Client: My target is a methyltransferase domain-containing protein from Microvirga: MLCFYDLSDEERCRRTASALMAGRTLLERWQALEAEGQNRWARRAQRAADWFIDANITRVLDLGCGTMTLERSLPTFIRYLPSDVVRRDDRTIVCDLNCDLPPKVEADGVACLGLLEYLLDPQQVLTELAGRHRVCVLSYNTTNTLPNLTIRRSHAWFNDFSQFDLERLFERAGWSVDRAERFGPTQMLWLLRTLPH

My starting nanobody is: QVQLQESGGGSVQAGGSLKLSCAASGRTDSISKMGWFRQAPGQDREFVATIFKDGSAFYADSVKGRFTISRDNAKNTGYLQMNSLKPEDTAVYYCAAARGPGGDEVGFYDYWGQGTQVTVSS

Computed backbone of the complex, before any changes:
């Protein structure tokens, strides 16, 4: 099976547009992900782990866990709960966030690393997470740095938020921004906390 | 399935300029971004610059304002114009290409050239 990135950018855009119009997850984007290197996102994962440690998190739900790079950065005293649209190993909580509610598990933290770009309704997902988790570490490639829609669709991204619009979305979903920083050339990374009663 | 070939390296005096080229061949239709890294002796490869197909470009702080990355999509060739060169810019410069988005680290690039030496004397 070809990896999504073995396709031309025109073919990737076409498949993304088709999935978006059909209102479904682009499953073929994820099925061959395990053929990629395991250390690609290690620096982002380490920053997320540091923030979970600083926030005294003891259990982390990792949504869209991929090759579980976050687990490799977490200390052993933080319990790791992986979830993905594809079964990655025996522990994986299989969940398609474009069709189903997030997993109903006990975790004080949730990670959304390389996830929101692929969601049809990110506000709905974040709202559901705010009801169950007190801290979220989240990444996103904003339109502030990568505004070209053709490029965005070539990466299987369904949505197009500026930093400003995304931070307002966080607030509507019940999350306050504790930290925000640029990460690499195109991403932002946020530490989000649920609002008090 | 993508081959990258750098050219344009050499020696210059501090304050001088060089322009590097990187010709891509093979499955070039899958390349979303092209970039440059450099490696000085005894150090890890360091991000220099990257450019997407639409011309959006991003630079390491150490080269911003002095270096300009560009690409010619029709020729599948990337360029790095290096101005106001300093002795600390001395390194082997590597062209890299990636299919996916991502950061400024070596792990985000799928294809690499062999490198070209740039030497800046004081």
């Amino acid at each position: 099976m070809l990896c999504f990135y073995d396709l031309s950018d025109e073919e990737r855009c076409r498949r993304t547009a088709s999935a978006l119009m059909a209102g479904r997850t682009l499953l073929e984007r994820w099925q061959a992900l395990e053929a990629e290197g395991q250390n690609r996102w290690a620096r982002r994962a380490q920053r997320a782990a540091d923030w979970f440690i600083d926030a005294n998190i003891t259990r982390v739900l990792d949504l869209g866990c991929g090759t579980m790079t976050l687990e490799r950065s977490l200390p052993t005293f933080i319990r790791y709960l992986p979830s993905d649209v594809v079964r990655r190993d025996d522990r994986t909580i299989v969940c398609d966030l474009n069709c189903d509610l997030p997993p109903k598990v006990e975790a004080d933290g949730v990670a959304c690393l390389g996830l929101l770009e692929y969601l049809l309704d990110p506000q709905q997902v974040l709202t559901e997470l705010a009801g169950r988790h007190r801290v979220c570490v989240l990444s996103y490639n904003t339109t502030n740095t990568l505004p070209n829609l053709t490029i965005r669709r070539s990466h299987a991204w369904f949505n197009d938020f500026s930093q400003f619009d995304l931070e307002r979305l966080f607030e509507r979903a019940g999350w306050s921004v504790d930290r925000a920083e640029r990460f690499g050339p195109t991403q932002m990374l946020w530490l989000l906390r649920t609002l008090p009663h | 399935q993508v081959q990258l070939q750098e050219s344009g390296g050499g020696s210059v005096q501090a304050g001088g300029s060089l322009k590097l080229s990187c010709a891509a061949s093979g499955r070039t239709d899958s390349i979303s971004k092209m970039g440059w890294f450099r490696q000085a002796p005894g150090q890890d490869r360091e991000f220099v610059a990257t450019i997407f197909k639409d011309g959006s470009a991003f630079y390491a702080d150490s080269v911003k304002g002095r270096f300009t990355i560009s690409r010619d999509n029709a020729k599948n060739t990337g360029y790095l114009q290096m101005n106001s060169l300093k002795p600390e810019d001395t390194a082997v410069y590597y062209c890299a290409a990636a299919r996916g988005p991502g950061g400024d680290e070596v792990g985000f690039y799928d294809y690499w050239g062999q490198g070209t030496q740039v030497t800046v004397s004081s």

How does it sit?

Consultant: Nothing here has been made or assayed; structures and outcomes alike are computed. Numbering is sequential along each chain, not by an antibody scheme.

In the binder's CDR3, R99 pairs with target D6, D104 and E105 with target R43, and D110 with target R40, while P101 and F108 meet aromatic side chains. CDR2 covers target L146, I151, P185 and T186 and reaches D9. CDR1's R27 hydrogen-bonds to the target's D6 backbone.

Client: Binder K53 forms a salt bridge with target D9. Is K53->G a gain-of-affinity mutation?

Consultant: No, predicted affinity falls, and no reliable pose emerges. Losing the charge pair probably matters.

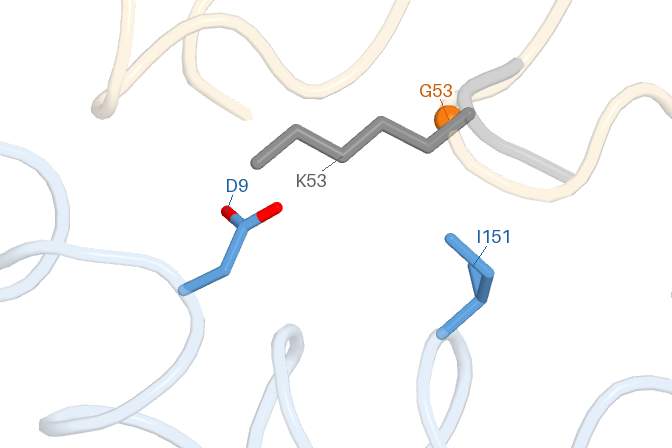
K53->G beside target D9 and I151, with the old side chain gray, the new orange and target residues blue. Dashes in these pictures mark polar contacts in a single prediction; the discussion ignores those that don't recur across predictions.

Client: Binder R99 rests on target Y5 and pairs with D6; binder G102 grazes target W41, P185, T186 and Q187. Does R99->Y/G102->N tend to improve or spoil binding?

Consultant: It is predicted to spoil it badly, leaving the pose uncertain. A lost salt bridge or a crowded loop could be responsible; this step cannot separate them.

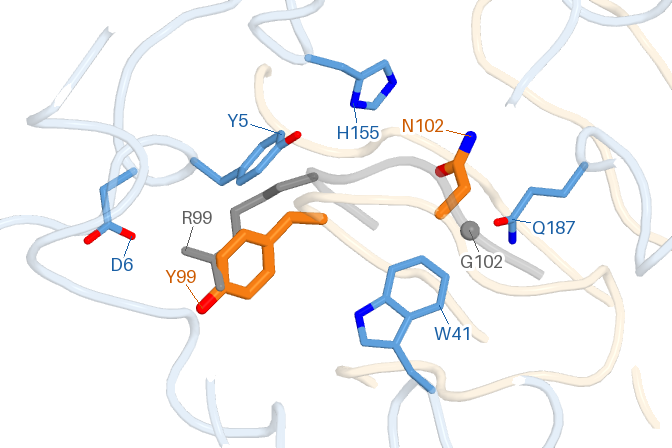
R99->Y/G102->N with target Y5, D6, W41 and Q187.

Client: Binder E105 lies against target R43 in a salt bridge. Before I order E105->P, does it hurt?

Consultant: Yes, modelled binding suffers greatly, with no dependable placement. Proline removes the charge and may distort CDR3.

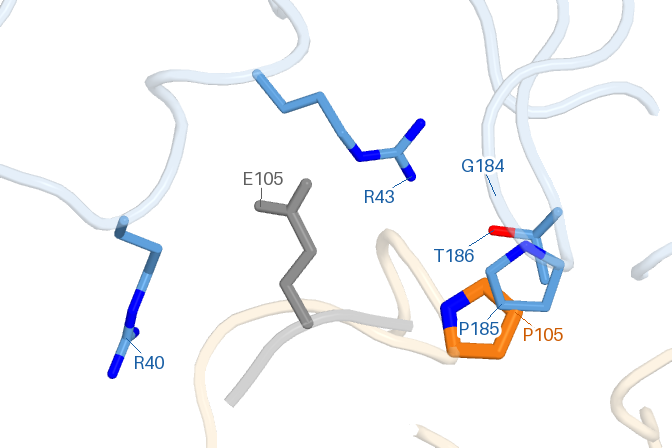
E105->P laid onto the earlier pose, near target R40, R43 and P185.

Client: Binder S32 brushes target H155, and binder D110 pairs with target R40. Does S32->N/D110->P gain affinity?

Consultant: No, computed affinity drops and the pose is unresolved. Losing the salt bridge is a plausible cause, though either mutation could contribute.

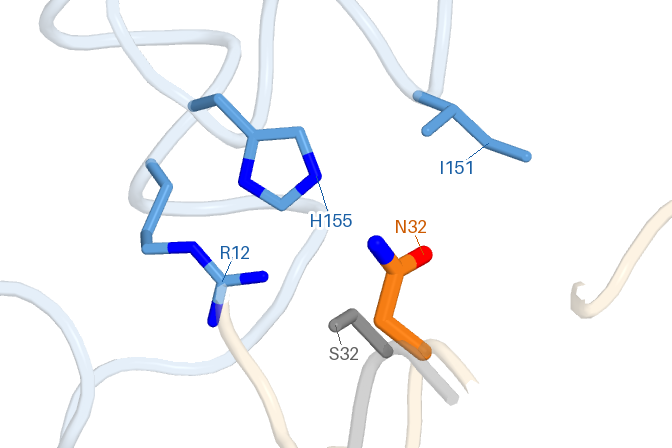
S32->N near target R12, I151 and H155.

Client: Back to binder G102, lightly touching target W41 and P185 through Q187. Would G102->S alone improve or spoil binding?

Consultant: It is expected to spoil it. No clear pose results, but the loop may need glycine's small size or flexibility.

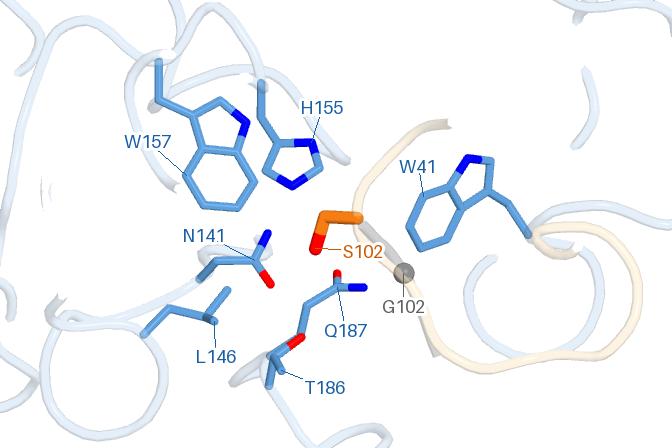
G102->S among target W41, H155, T186 and Q187.

Client: Binder P101 nestles against target Y5, H155 and W157. Before P101->K goes on the order sheet, does it hurt?

Consultant: Yes, predicted binding suffers severely, without a trustworthy pose. A flexible, charged lysine probably suits these rings poorly, and proline may also hold the loop's shape.

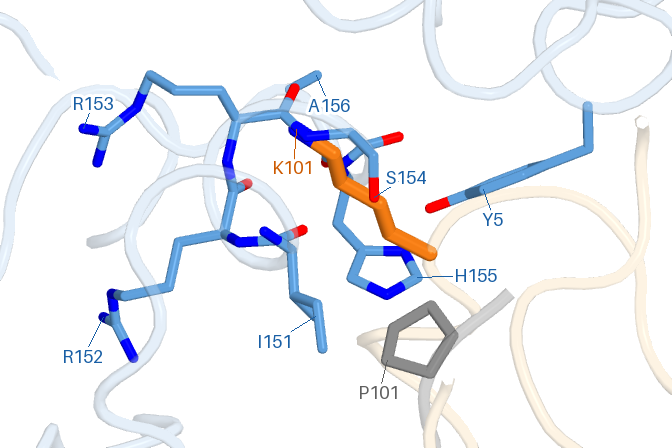
P101->K laid onto the earlier pose, near target Y5 and H155.

Client: Binder G107 hydrogen-bonds through its backbone to target R40, and binder F108 leans on target R40 and W41. Does G107->D/F108->V raise affinity?

Consultant: Yes, predicted affinity improves, and this replaces the start as our reference, the best design so far. D107 keeps that bond, rests against target R40 and hydrogen-bonds to the backbone of W41 and A42. Binder V108 and E105 pack against target W41, and binder R27 against target D6. The added hydrogen bonds may explain it, but neither mutation can be credited alone.

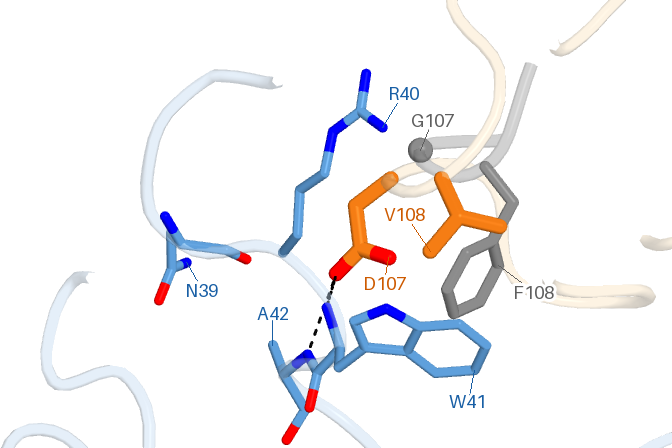
G107->D/F108->V with target N39, R40, W41 and A42.

Client: Binder F52 now sits against target L146 and T186. Does F52->I tend to improve or spoil binding?

Consultant: It improves modelled binding and is carried forward. I52 only skims target L146 and I151. Binder E105 gains hydrogen bonds to the target backbone at A42, R43 and R44, while binder F58 loses target T145 and binder D107 loses its backbone bond to target R40. The benefit may come from the interface resettling.

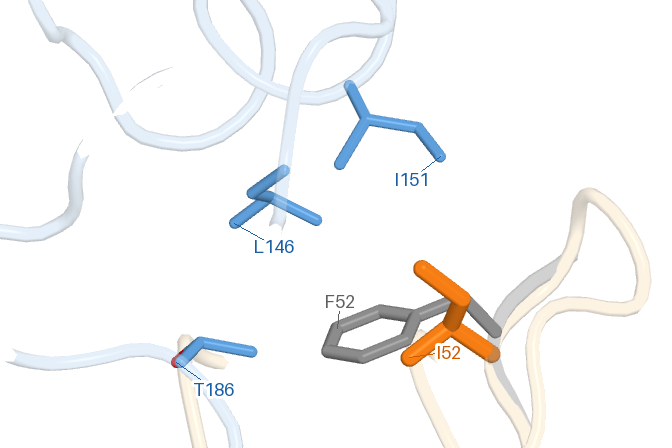
F52->I beside target L146, I151 and T186.

Client: Binder S32 still just reaches target H155. Before I order S32->I, does it hurt?

Consultant: Yes, expected binding suffers greatly, and no convincing pose remains. A branched hydrophobic group may not fit, though serine's faint contact hardly explains so large a loss.

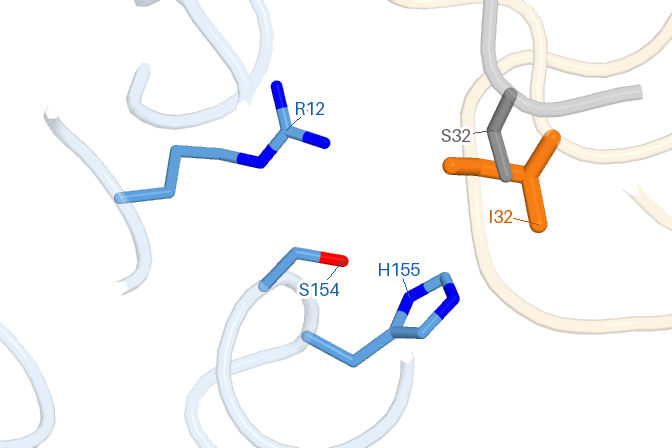
S32->I near target R12, S154 and H155.

Client: Binder D54 rests on target I151. Is D54->S a gain-of-affinity mutation?

Consultant: No, predicted affinity falls sharply. Serine scarcely reaches that isoleucine. Aspartate's extra length or charge may matter, but the contacts offer only a partial explanation.

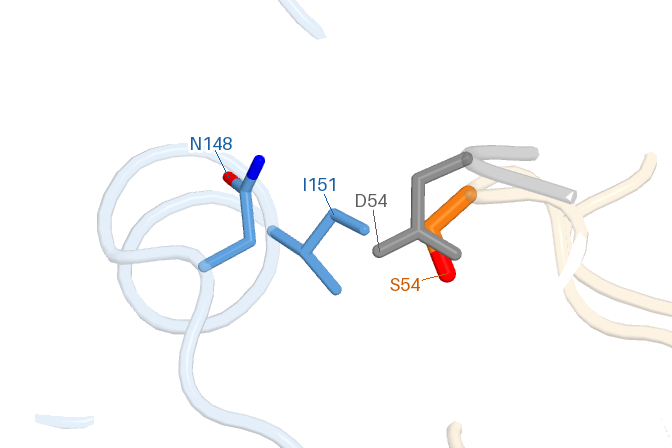
D54->S with target N148 and I151.

Client: Binder I52 skims target L146 and I151. Would I52->Y improve or spoil binding?

Consultant: Seemingly neither, by prediction, so I52 stays. Tyrosine packs against both, and binder D54 gains a hydrogen bond to target N148, but binder E105 loses its bond to target R44. These changes may cancel. Since a ring is tolerated, smaller size alone cannot explain isoleucine's earlier advantage.

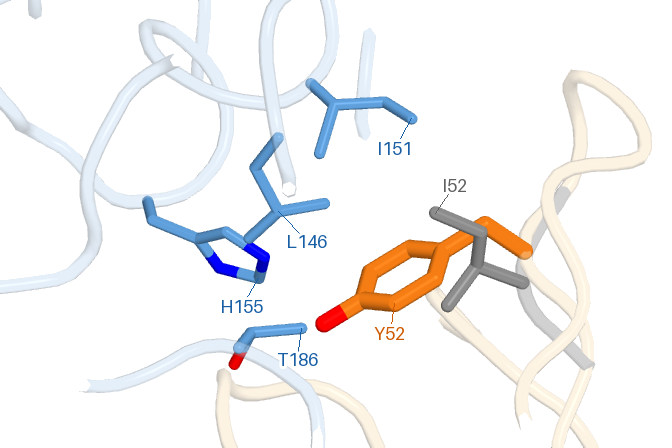
I52->Y among target L146, I151, H155 and T186.

Client: Binder V108 contacts target W41, and its backbone bonds to target R40. Before I order V108->E, does it hurt?

Consultant: Yes, computed binding suffers, although both contacts survive. Binder E105 gains a salt bridge with target R43 but loses its W41 packing and its bonds to the A42 and R43 backbone. Another carboxylate may unsettle this already acidic loop.

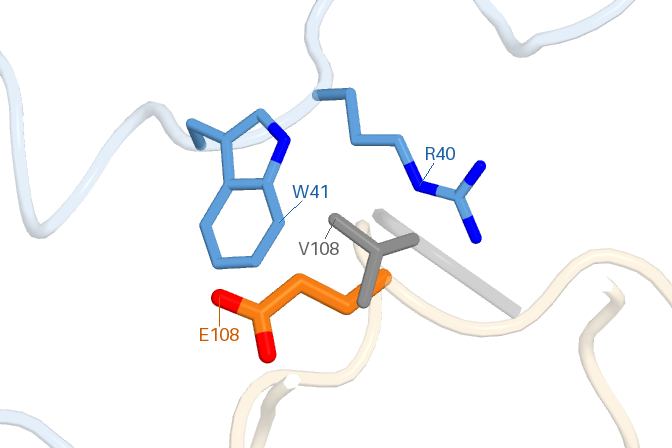
V108->E beside target R40 and W41.

Client: Binder K33 has no lasting target contact. Does K33->Y gain affinity?

Consultant: Yes, predicted affinity improves, making this the reference. Y33 lightly touches target L146, H155 and T186. Binder I52 now packs against target I151, and binder D54 hydrogen-bonds to target N148. Tyrosine may fill space and steady the neighbouring CDR2.

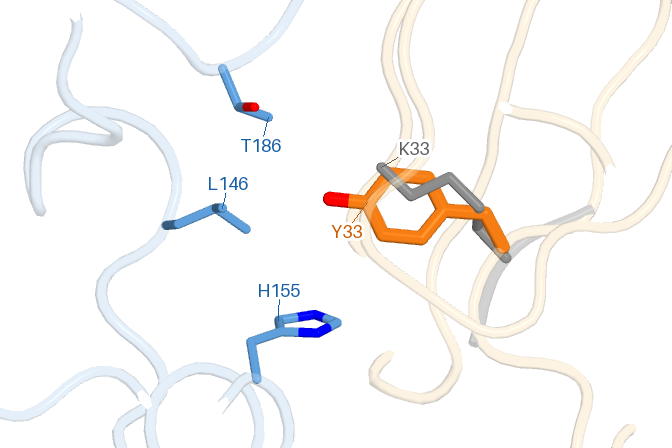
K33->Y with target L146, H155 and T186.

Client: Binder K53 lies against target D9 in a salt bridge. Does K53->R tend to improve or spoil binding?

Consultant: It seems to do neither in the predictions, so lysine stays. Arginine keeps both interactions but comes near target R12, whose like charge may offset any benefit.

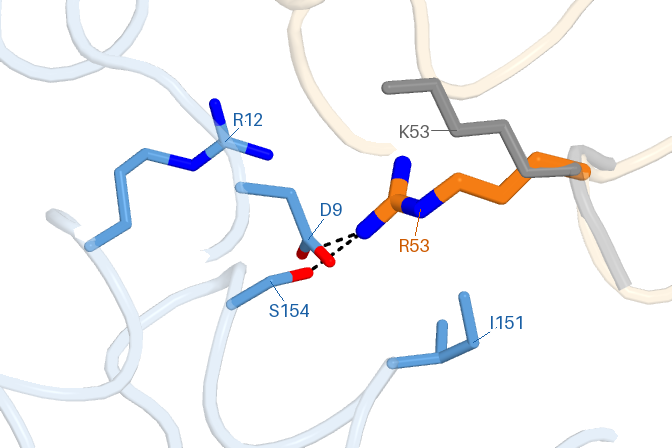
K53->R near target D9 and R12.

Client: Binder E105 contacts target W41 and R43 and bonds to the backbone of A42, R43 and R44. Before I order E105->D, does it hurt?

Consultant: No, it actually helps predicted binding, and joins the reference. D105 gives up the backbone bonds and tryptophan contact, but still rests on target R43 and forms a salt bridge with it. The shorter side chain may position its charge with less freedom to lose.

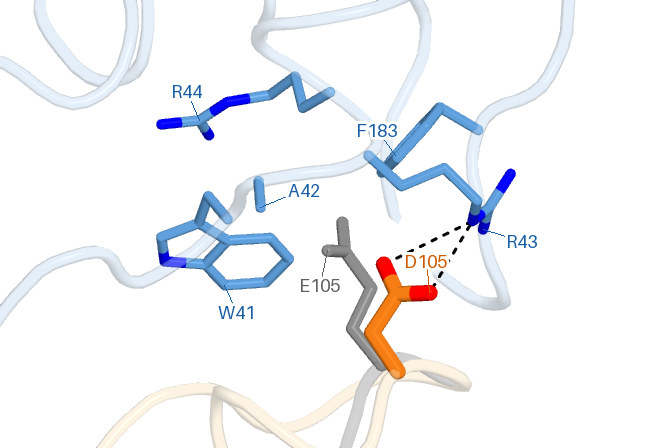
E105->D among target W41, A42, R43 and R44.

Client: Binder T50 grazes target P185. Is T50->S a gain-of-affinity mutation?

Consultant: No, modelled affinity declines. Serine makes the same faint contact, so the contacts leave this unexplained.

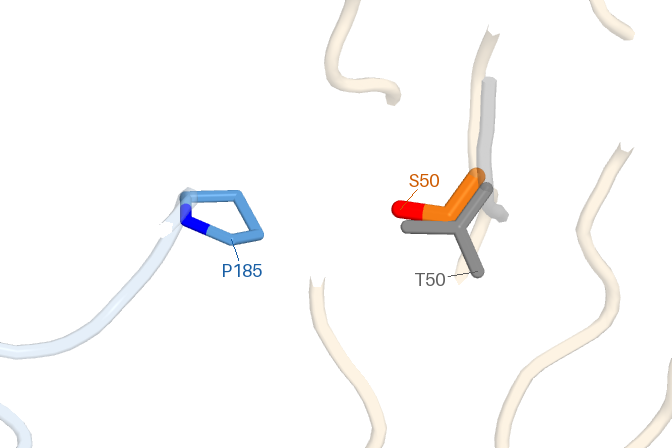
T50->S beside target P185.

Client: Which design is best overall?

Consultant: The one carrying K33->Y/F52->I/E105->D/G107->D/F108->V. It is predicted to bind far better than the start, with a confidently modelled interface: QVQLQESGGGSVQAGGSLKLSCAASGRTDSISYMGWFRQAPGQDREFVATIIKDGSAFYADSVKGRFTISRDNAKNTGYLQMNSLKPEDTAVYYCAAARGPGGDDVDVYDYWGQGTQVTVSS

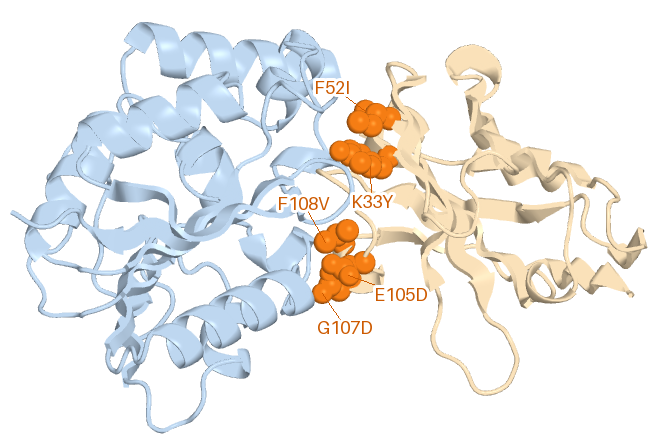
The final complex, with the target pale blue, the binder pale orange and side chains that differ from the start as orange spheres.

Client: What does this target want from a binder?

Consultant: The predictions favor matched charges: aspartates at binder 104 and 105 for target R43, an acid at 110 for target R40, arginine at 99 for target D6, and lysine or arginine at 53 for target D9. Support for 99 and 110 comes only from contacts and paired mutations.

They also favor binder D107 and V108 together against target R40 through A42, binder P101 against target H155 and W157, and binder F58 over target P185 and T186. Around target L146, N148 and I151, the binder does best with tyrosine at 33, isoleucine or tyrosine at 52, and aspartate at 54.

Keep binder S32, T50 and G102 despite their light contacts, and avoid glycine at 53, serine at 54, lysine at 101, proline at 105 and glutamate at 108.